Mutating a minibinder against an aryl-sulfate sulfotransferase

The target is an aryl-sulfate sulfotransferase from Alphaproteobacteria, possibly just one domain of it.

Target sequence: MTIRKQSISIAGHRTSFSLEEPFLQALKLLAERRGMTLAALVRSVDTTRPQTTNLSSALRLVVLADLQQRCGERLGAPTESDIQPSGTRSGTSSSS

Starting binder sequence: SKAEKLIRKEFRKLKKDTLNKIYEIYPKSKNSKDAKELFEALIDLLYQLILRKLKGRSAKEIISKMKSVFDFLVEIFKEAKAANN

In silico complex, binder last:
Amino acid sequence: MTIRKQSISIAGHRTSFSLEEPFLQALKLLAERRGMTLAALVRSVDTTRPQTTNLSSALRLVVLADLQQRCGERLGAPTESDIQPSGTRSGTSSSS
Amino acid sequence: SKAEKLIRKEFRKLKKDTLNKIYEIYPKSKNSKDAKELFEALIDLLYQLILRKLKGRSAKEIISKMKSVFDFLVEIFKEAKAANN
Repeated sequence: MTIRKQSISIAGHRTSFSLEEPFLQALKLLAERRGMTLAALVRSVDTTRPQTTNLSSALRLVVLADLQQRCGERLGAPTESDIQPSGTRSGTSSSS
Repeated sequence: SKAEKLIRKEFRKLKKDTLNKIYEIYPKSKNSKDAKELFEALIDLLYQLILRKLKGRSAKEIISKMKSVFDFLVEIFKEAKAANN
């Protein structure tokens, strides 16, 4: 049994949906990247989803779209894996 | 064309390998029809995106990018798993 039902509180209301564990975890990471709580992200999706799409399905589509976008951004990055990566290329990043 | 057949053949191999890696991270998903369908749909969508974005590039370049993108997808799921444990 790999499908899990989830129930979370959104602004004082219980909201339920069903997501497979990998997609729930990916949804949590998406919320973190957007600087919002999981509950706020779920509420936003619930509010804006088409009436023909239930909440669980809308959340799956949101996760799929995010993963597609992140991987699509990878396509725009230069590929250096077939050459010796020195690691010196970004040695000045994040030093403060 | 011969290039298209090569790319499609390599995609089939990479899809199988990528799914196996995801199932190593999430073994229970291997037995969930819904989870399998979602992973397969995602990989198929990424394949079509790669073909569209790299239209006109060599087969070697397209295949190299497929490998990079699918490895990145696996890393995303590893990150997701680690963050929730």

All structures and outcomes here are computed by structure prediction rather than measured, and real binding may differ.

Q: Round 1 makes the mutation Tyr26Ile in a loop of the binder. How does it compare with the starting design?

A: It is a poorer predicted binder. The tyrosine lies against the target's Glu21, Pro22 and Gln25 and hydrogen bonds to Gln25, whereas isoleucine touches Phe23 instead. The whole binder shifts, making new contacts but pulling its Ala35 off the target's Glu20. A short, branched side chain probably cannot cover the same surface as the ring. The starting design remains the running best.

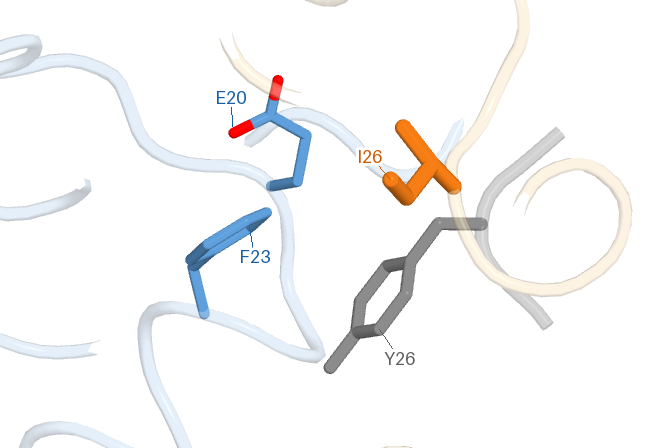
Tyr26Ile near the target's Glu20 and Phe23, with the old binder laid onto the new pose, the old side chain gray, the new one orange and target residues blue. Dashes in these pictures mark polar contacts in a single prediction; the text follows the consensus of the predictions, so the two can differ.

Q: Round 2 tries Ala80Pro, in the binder's helix 4. What happens?

A: The result is a far poorer predicted binder, with no reliable placement on the target. Ala80 rests against the target's Gln25. Proline lacks the backbone NH that a helix uses for hydrogen bonding, so it may distort this stretch. Alanine stays.

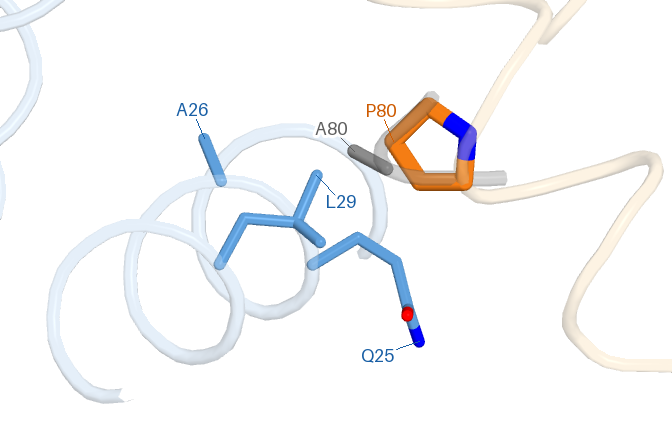
Ala80Pro with the target's Gln25, Ala26 and Leu29.

Q: What does round 3's Ala35Asp + Leu73Phe do, with one mutation in helix 3 and one in helix 4?

A: It gives a much poorer predicted binder, whose position on the target is uncertain. In the running best, Ala35 touches the target's Glu20 and Leu73 touches its Cys71. Aspartate could be repelled by the glutamate, and phenylalanine could be too bulky, but the pair does not tell us which matters. Neither is kept.

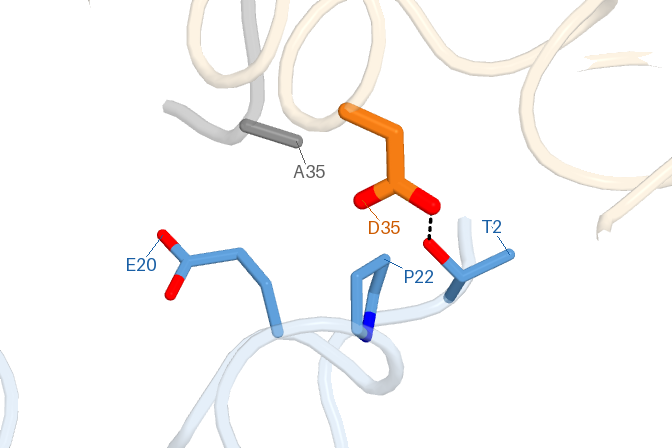
Ala35Asp with the target's Thr2, Glu20 and Pro22.

Q: Round 4 combines Tyr26Phe + Leu46Met, in the loop and helix 3. How does the design fare?

A: This variant is a poorer predicted binder. Phenylalanine still covers the target's Glu21 and Pro22, but it has no hydroxyl and loses both the hydrogen bond and the contact with Gln25. Methionine meets the target's Gln68 and Cys71 just as leucine does. The visible loss is at binder position 26, though either mutation could be responsible, and both are dropped.

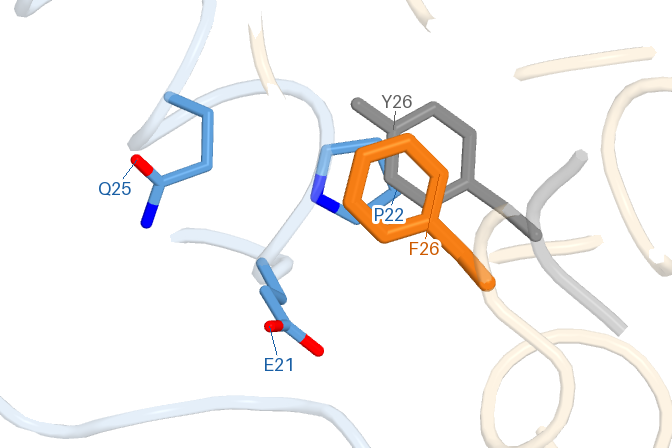
Tyr26Phe with the target's Glu21, Pro22 and Gln25.

Q: Round 5 introduces Leu49Met in helix 3. What follows?

A: The design becomes a better predicted binder. Leucine touches the target's Leu75, while methionine settles against Cys71 and Gly72. Glycine has no side chain, so it leaves a shallow spot on the target helix, which a slender, flexible methionine may fit more closely than a branched leucine. Met49 joins the running best.

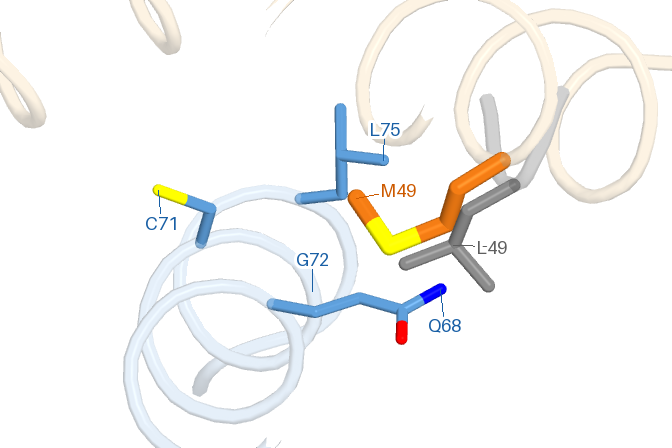
Leu49Met with the target's Gln68, Cys71, Gly72 and Leu75.

Q: How does Ser68Asp + Val69Glu, a pair of neighbors in helix 4, perform in round 6?

A: It is a far poorer predicted binder, and no dependable complex emerges. Ser68 only grazes the target's Arg74, while Val69 sits against its Cys71 and Leu75. An acid near arginine might seem attractive, but glutamate at binder position 69 would bring charge onto a nonpolar patch. That is a plausible cause, although the mutations are not tested separately. The running best is unchanged.

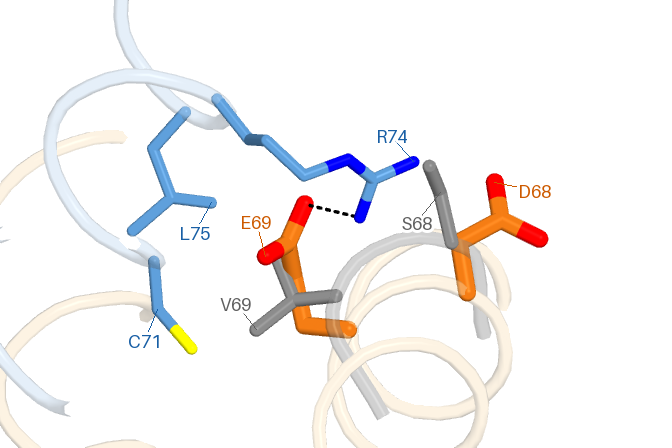
Ser68Asp + Val69Glu with the target's Cys71, Arg74 and Leu75.

Q: Round 7 makes Asp34Ser in helix 3. What is the effect?

A: A better predicted binder results. Asp34 holds a negative charge close to the target's Glu20, which is also negative. Serine is small and neutral, and it tucks against Glu20 and hydrogen bonds to it. Trading repulsion for a hydrogen bond likely explains the gain. Ser34 is carried forward alongside Met49.

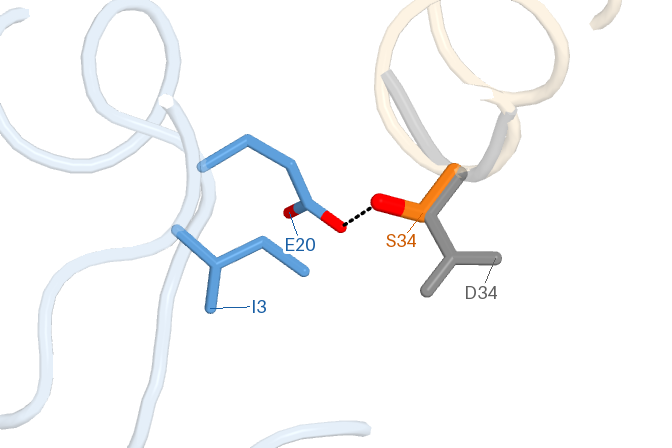
Asp34Ser with the target's Ile3 and Glu20.

Q: Round 8 changes the same position with Ser34Tyr. How does that compare?

A: Tyrosine makes a poorer predicted binder. It touches the target's Glu20 and Arg60, but the hydrogen bond to Glu20 is gone, perhaps because its hydroxyl sits too far from the backbone. Elsewhere the binder's Lys81 gains a salt bridge to the target's Glu21, while its Lys28 comes unfavorably close to the target's Arg4. Serine stays.

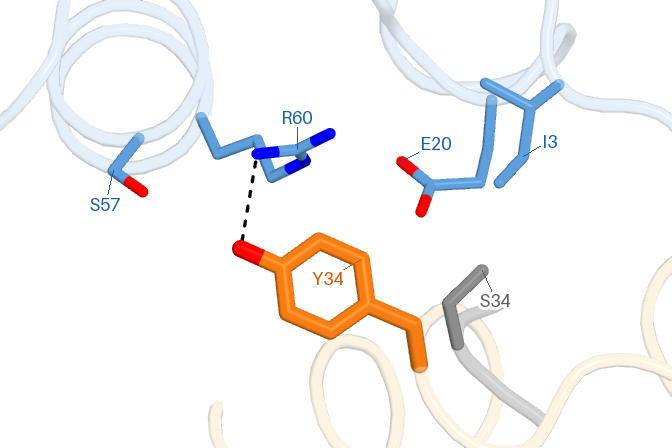
Ser34Tyr with the target's Ile3, Glu20, Ser57 and Arg60.

Q: In round 9, Phe39Tyr adds a hydroxyl to a ring in helix 3. What comes of it?

A: The variant is a much poorer predicted binder. Both rings lie against the target's Pro22 and Phe23, so the local contacts alone do not explain the drop. The hydroxyl may be costly to bury on this nonpolar surface. Other contacts rearrange too, with the binder's Tyr26 leaving the target's Gln25 and its Glu79 pairing with the target's Arg70. Phe39 is retained.

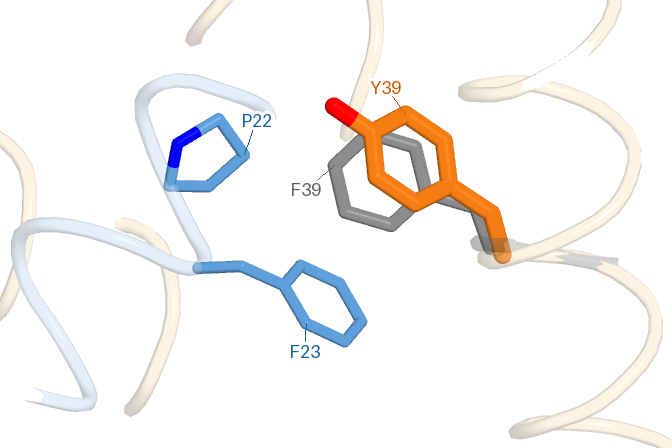
Phe39Tyr with the target's Pro22 and Phe23.

Q: Round 10 pairs Phe39Lys + Phe77Asn, in helices 3 and 4. Where does that leave the design?

A: It is a far poorer predicted binder that cannot be docked with any confidence. In the running best, Phe39 covers the target's Pro22 and Phe23, and Phe77 covers its Pro22 and Leu67. Replacing the rings with charged and polar side chains probably dismantles a hydrophobic cluster around Pro22, though each mutation's share is unknown. Both phenylalanines stay.

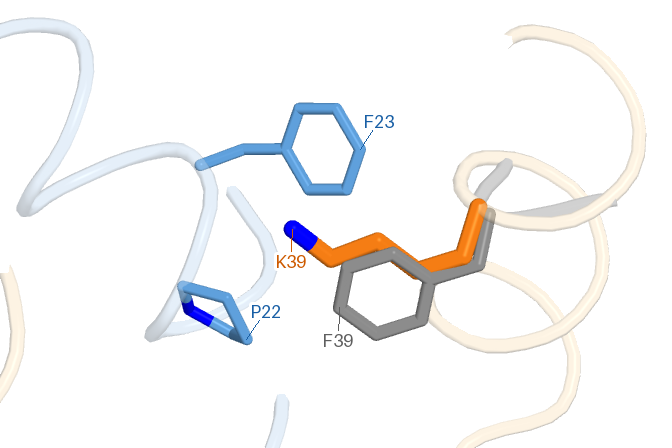
Phe39Lys with the target's Pro22 and Phe23, the variant laid onto the earlier design's pose.

Q: What does Leu42Ile, in helix 3, bring in round 11?

A: It gives a comparable predicted binder. Isoleucine keeps leucine's contacts with the target's Leu64 and Leu67 and adds Gln68. Gains elsewhere come with losses, including the hydrogen bond from the binder's Tyr26 to the target's Gln25. This greasy patch seems to accept either isomer, and the running best keeps Leu42.

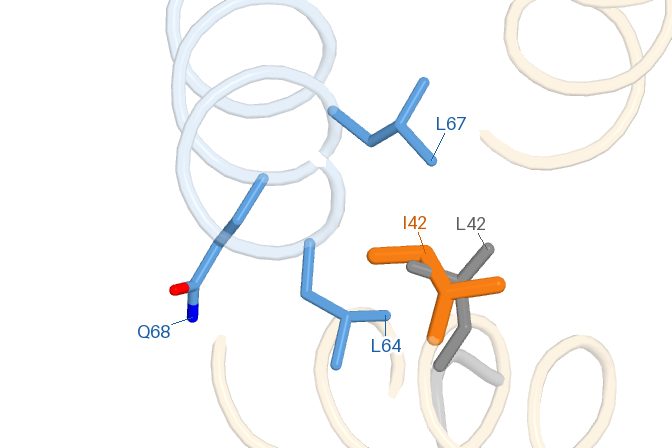
Leu42Ile with the target's Leu64, Leu67 and Gln68.

Q: Round 12 tries isoleucine further along helix 3, as Met49Ile. How does it do?

A: This is a far poorer predicted binder. Isoleucine gives up the target's Cys71 and Gly72 and touches Gln68 instead, while the binder's Leu46 loses its own contact with Gln68. Since leucine also trails methionine here, the site appears to need an unbranched chain's reach as well as nonpolar character. Met49 stays.

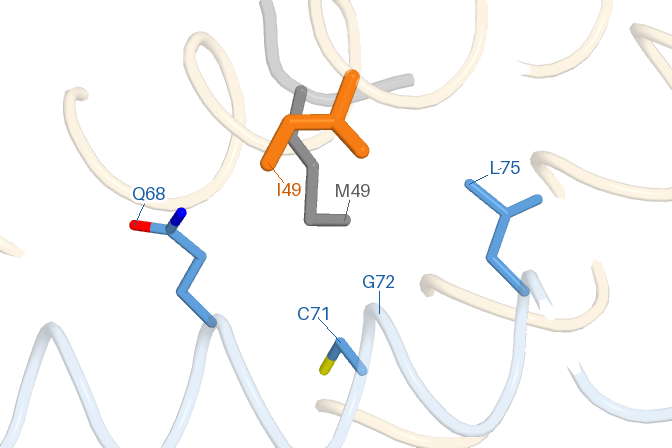
Met49Ile with the target's Gln68, Cys71, Gly72 and Leu75.

Q: Round 13 makes Ser32Thr in the loop before helix 3. What is the outcome?

A: The design is about as good a predicted binder as before. Serine rests on the target's Thr2, whereas threonine only brushes Met1 and Thr2. This contact at the tip of the target chain seems indifferent to an extra methyl group. The mutation is not adopted.

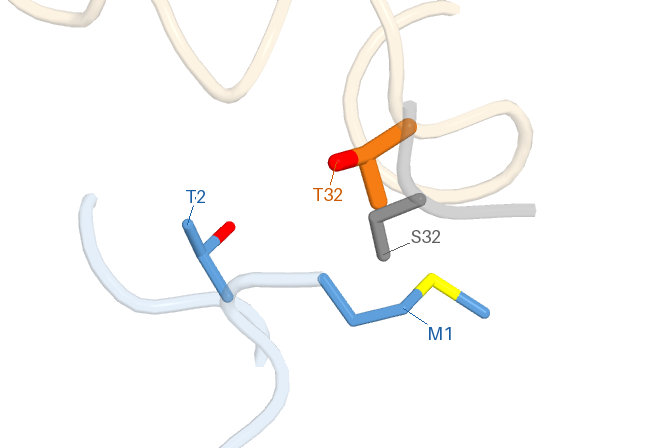
Ser32Thr with the target's Met1 and Thr2.

Q: How does the design respond in round 14 to Lys53Ile, in helix 3?

A: It remains a similar predicted binder. Both side chains touch the target's Leu75, and elsewhere the binder's Lys28 slips off the target's Thr2. Lysine's hydrocarbon stem may already supply the nonpolar contact that isoleucine offers. Lys53 remains in the running best.

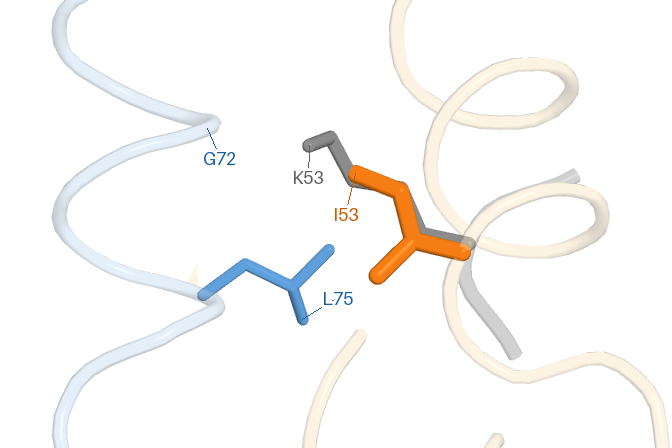
Lys53Ile with the target's Gly72 and Leu75.

Q: Round 15 tests Ala35Lys + Leu38Thr, both in helix 3. What results?

A: The pair yields a much poorer predicted binder. The pose shifts, and lysine touches the target's Glu20 as alanine does, without forming a salt bridge. Threonine keeps the target's Phe23 and Arg60 but trades Glu20 for Leu64, and the binder's Ser34 no longer nestles against Glu20. Crowding at binder position 35 or a smaller, more polar residue at 38 could be the cause. Both mutations are discarded.

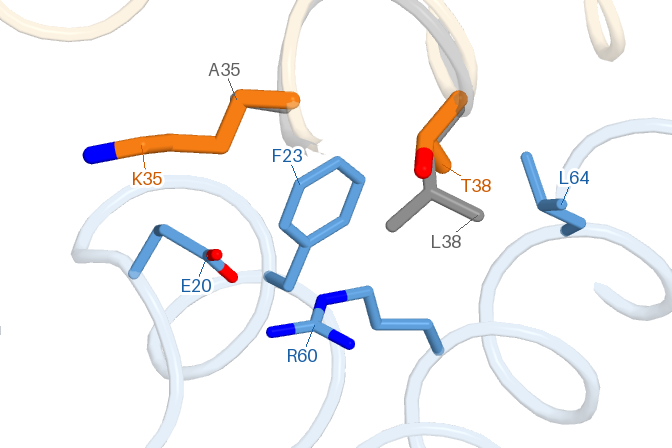
Ala35Lys + Leu38Thr with the target's Glu20, Phe23, Arg60 and Leu64, the old binder laid onto the new pose.

Q: Round 16 returns to helix 4 with Ala80Gly. What difference does it make?

A: Very little, as this is an equivalent predicted binder. Alanine sits on the target's Gln25, while glycine only skims Gln25 and Leu29, and the binder's Tyr26 loses its hydrogen bond to Gln25. The methyl group seems dispensable, which suggests that proline's trouble in round 2 comes from its rigid ring. Ala80 is kept.

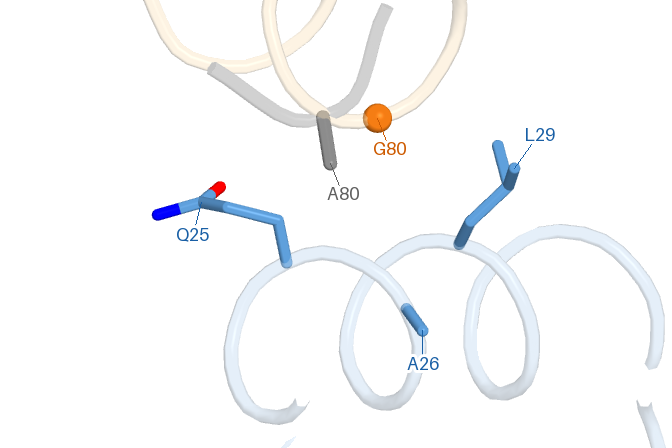
Ala80Gly with the target's Gln25, Ala26 and Leu29.

Q: What about round 17's Tyr26Phe + Ser34Asp, in the loop and helix 3?

A: Together they make a poorer predicted binder. Phenylalanine touches the target's Glu21, Pro22 and Gln25 but cannot hydrogen bond to Gln25. Aspartate touches the target's Ile3 and replaces the hydrogen bond to Glu20 with like-charge repulsion. Round 7 makes the aspartate a likely contributor, while phenylalanine's part is unresolved. Neither goes forward.

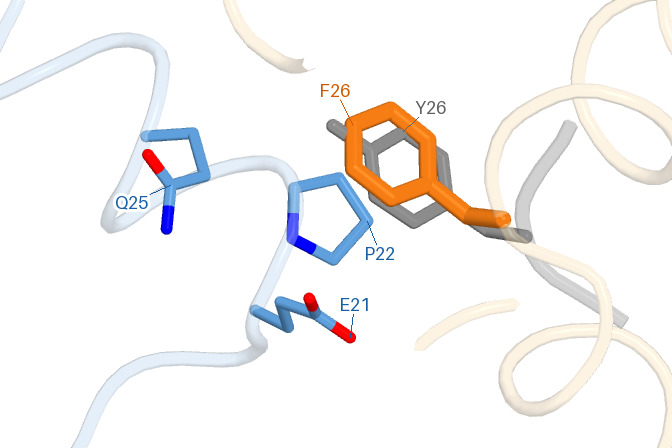
Tyr26Phe with the target's Glu21, Pro22 and Gln25.

Q: Round 18 combines Leu38Met + Ala83Leu, in helix 3 and the tail after helix 4. How does it fare?

A: It is a better predicted binder. Methionine keeps the target's Phe23 and Arg60 and lets go of Glu20. Where alanine hardly reaches the target's Leu29, leucine lies against both Lys28 and Leu29. The target's Gln25 now hydrogen bonds to the backbone of the binder's Ala80 instead of to Tyr26. The added nonpolar contact at the tail is an appealing explanation, but the gain belongs to the pair, and both enter the running best.

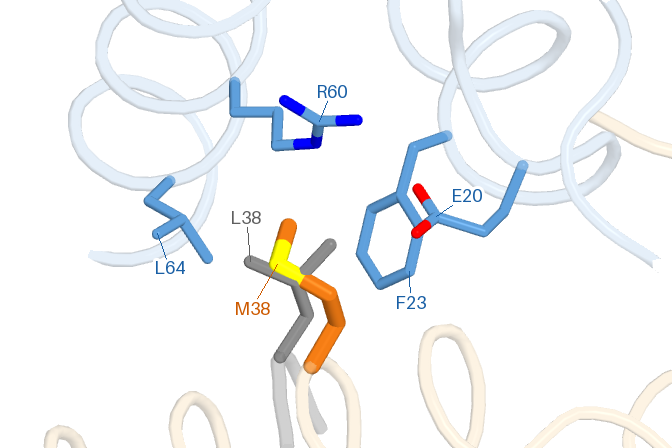
Leu38Met with the target's Glu20, Phe23, Arg60 and Leu64.

Q: Round 19 makes Tyr26Phe + Leu45Lys, in the loop and helix 3. What does that do?

A: The outcome is a similar predicted binder. Phenylalanine keeps the target's Glu21 and Pro22 and adds Gln25, and lysine touches the target's Gln68 as leucine does. Tyr26 has no hydrogen bond to Gln25 in this running best, so removing its hydroxyl may cost little. The pair is not kept.

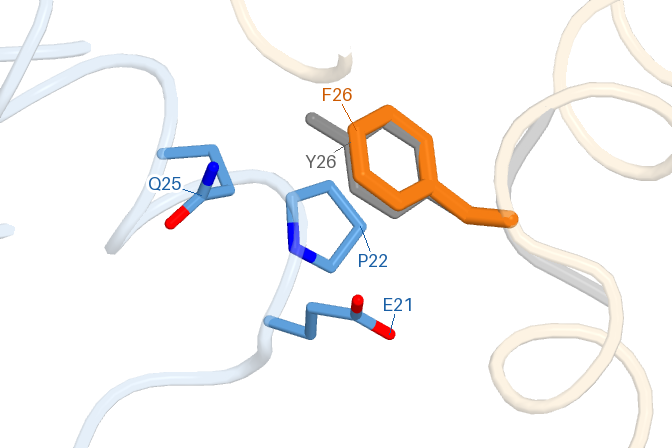
Tyr26Phe with the target's Glu21, Pro22 and Gln25, the old binder laid onto the new pose.

The overall best is the design from round 18, carrying Asp34Ser + Leu38Met + Leu49Met + Ala83Leu. It is a far better predicted binder than the start, and its interface is modelled with confidence.

Final binder sequence: SKAEKLIRKEFRKLKKDTLNKIYEIYPKSKNSKSAKEMFEALIDLLYQMILRKLKGRSAKEIISKMKSVFDFLVEIFKEAKALNN

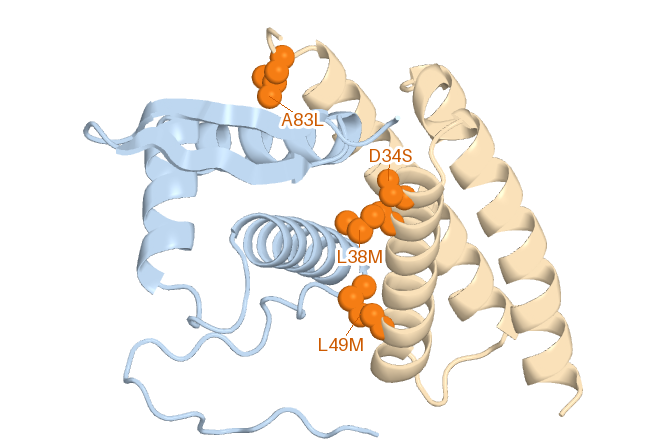
The whole final complex, with the target pale blue, the binder pale orange and the side chains that differ from the start as orange spheres.

The predictions favor a mostly nonpolar face on binder helices 3 and 4. Binder Phe39 and Phe77 enclose the target's Pro22, and even an added hydroxyl at position 39 is poorly tolerated. Binder position 42 takes leucine or isoleucine against the target's Leu64 and Leu67. Binder Leu46, Val69, Phe72, Leu73 and Ile76 line the target helix from Leu67 to Leu75, and position 49 does best with flexible methionine against the target's Cys71 and Gly72.

Around that core, the predictions favor a small, neutral hydrogen bond donor at binder position 34, facing the target's Glu20, and an aromatic ring at position 26, over the target's Glu21 and Pro22. They also favor Met38 together with Leu83, the latter against the target's Lys28 and Leu29. Binder positions 32, 53 and 80 each tolerate a substitution. What to avoid, by these predictions, is an acid or a bulky ring at binder position 34, branched side chains at 49, proline at 80, and polar or charged groups in the hydrophobic center of the interface.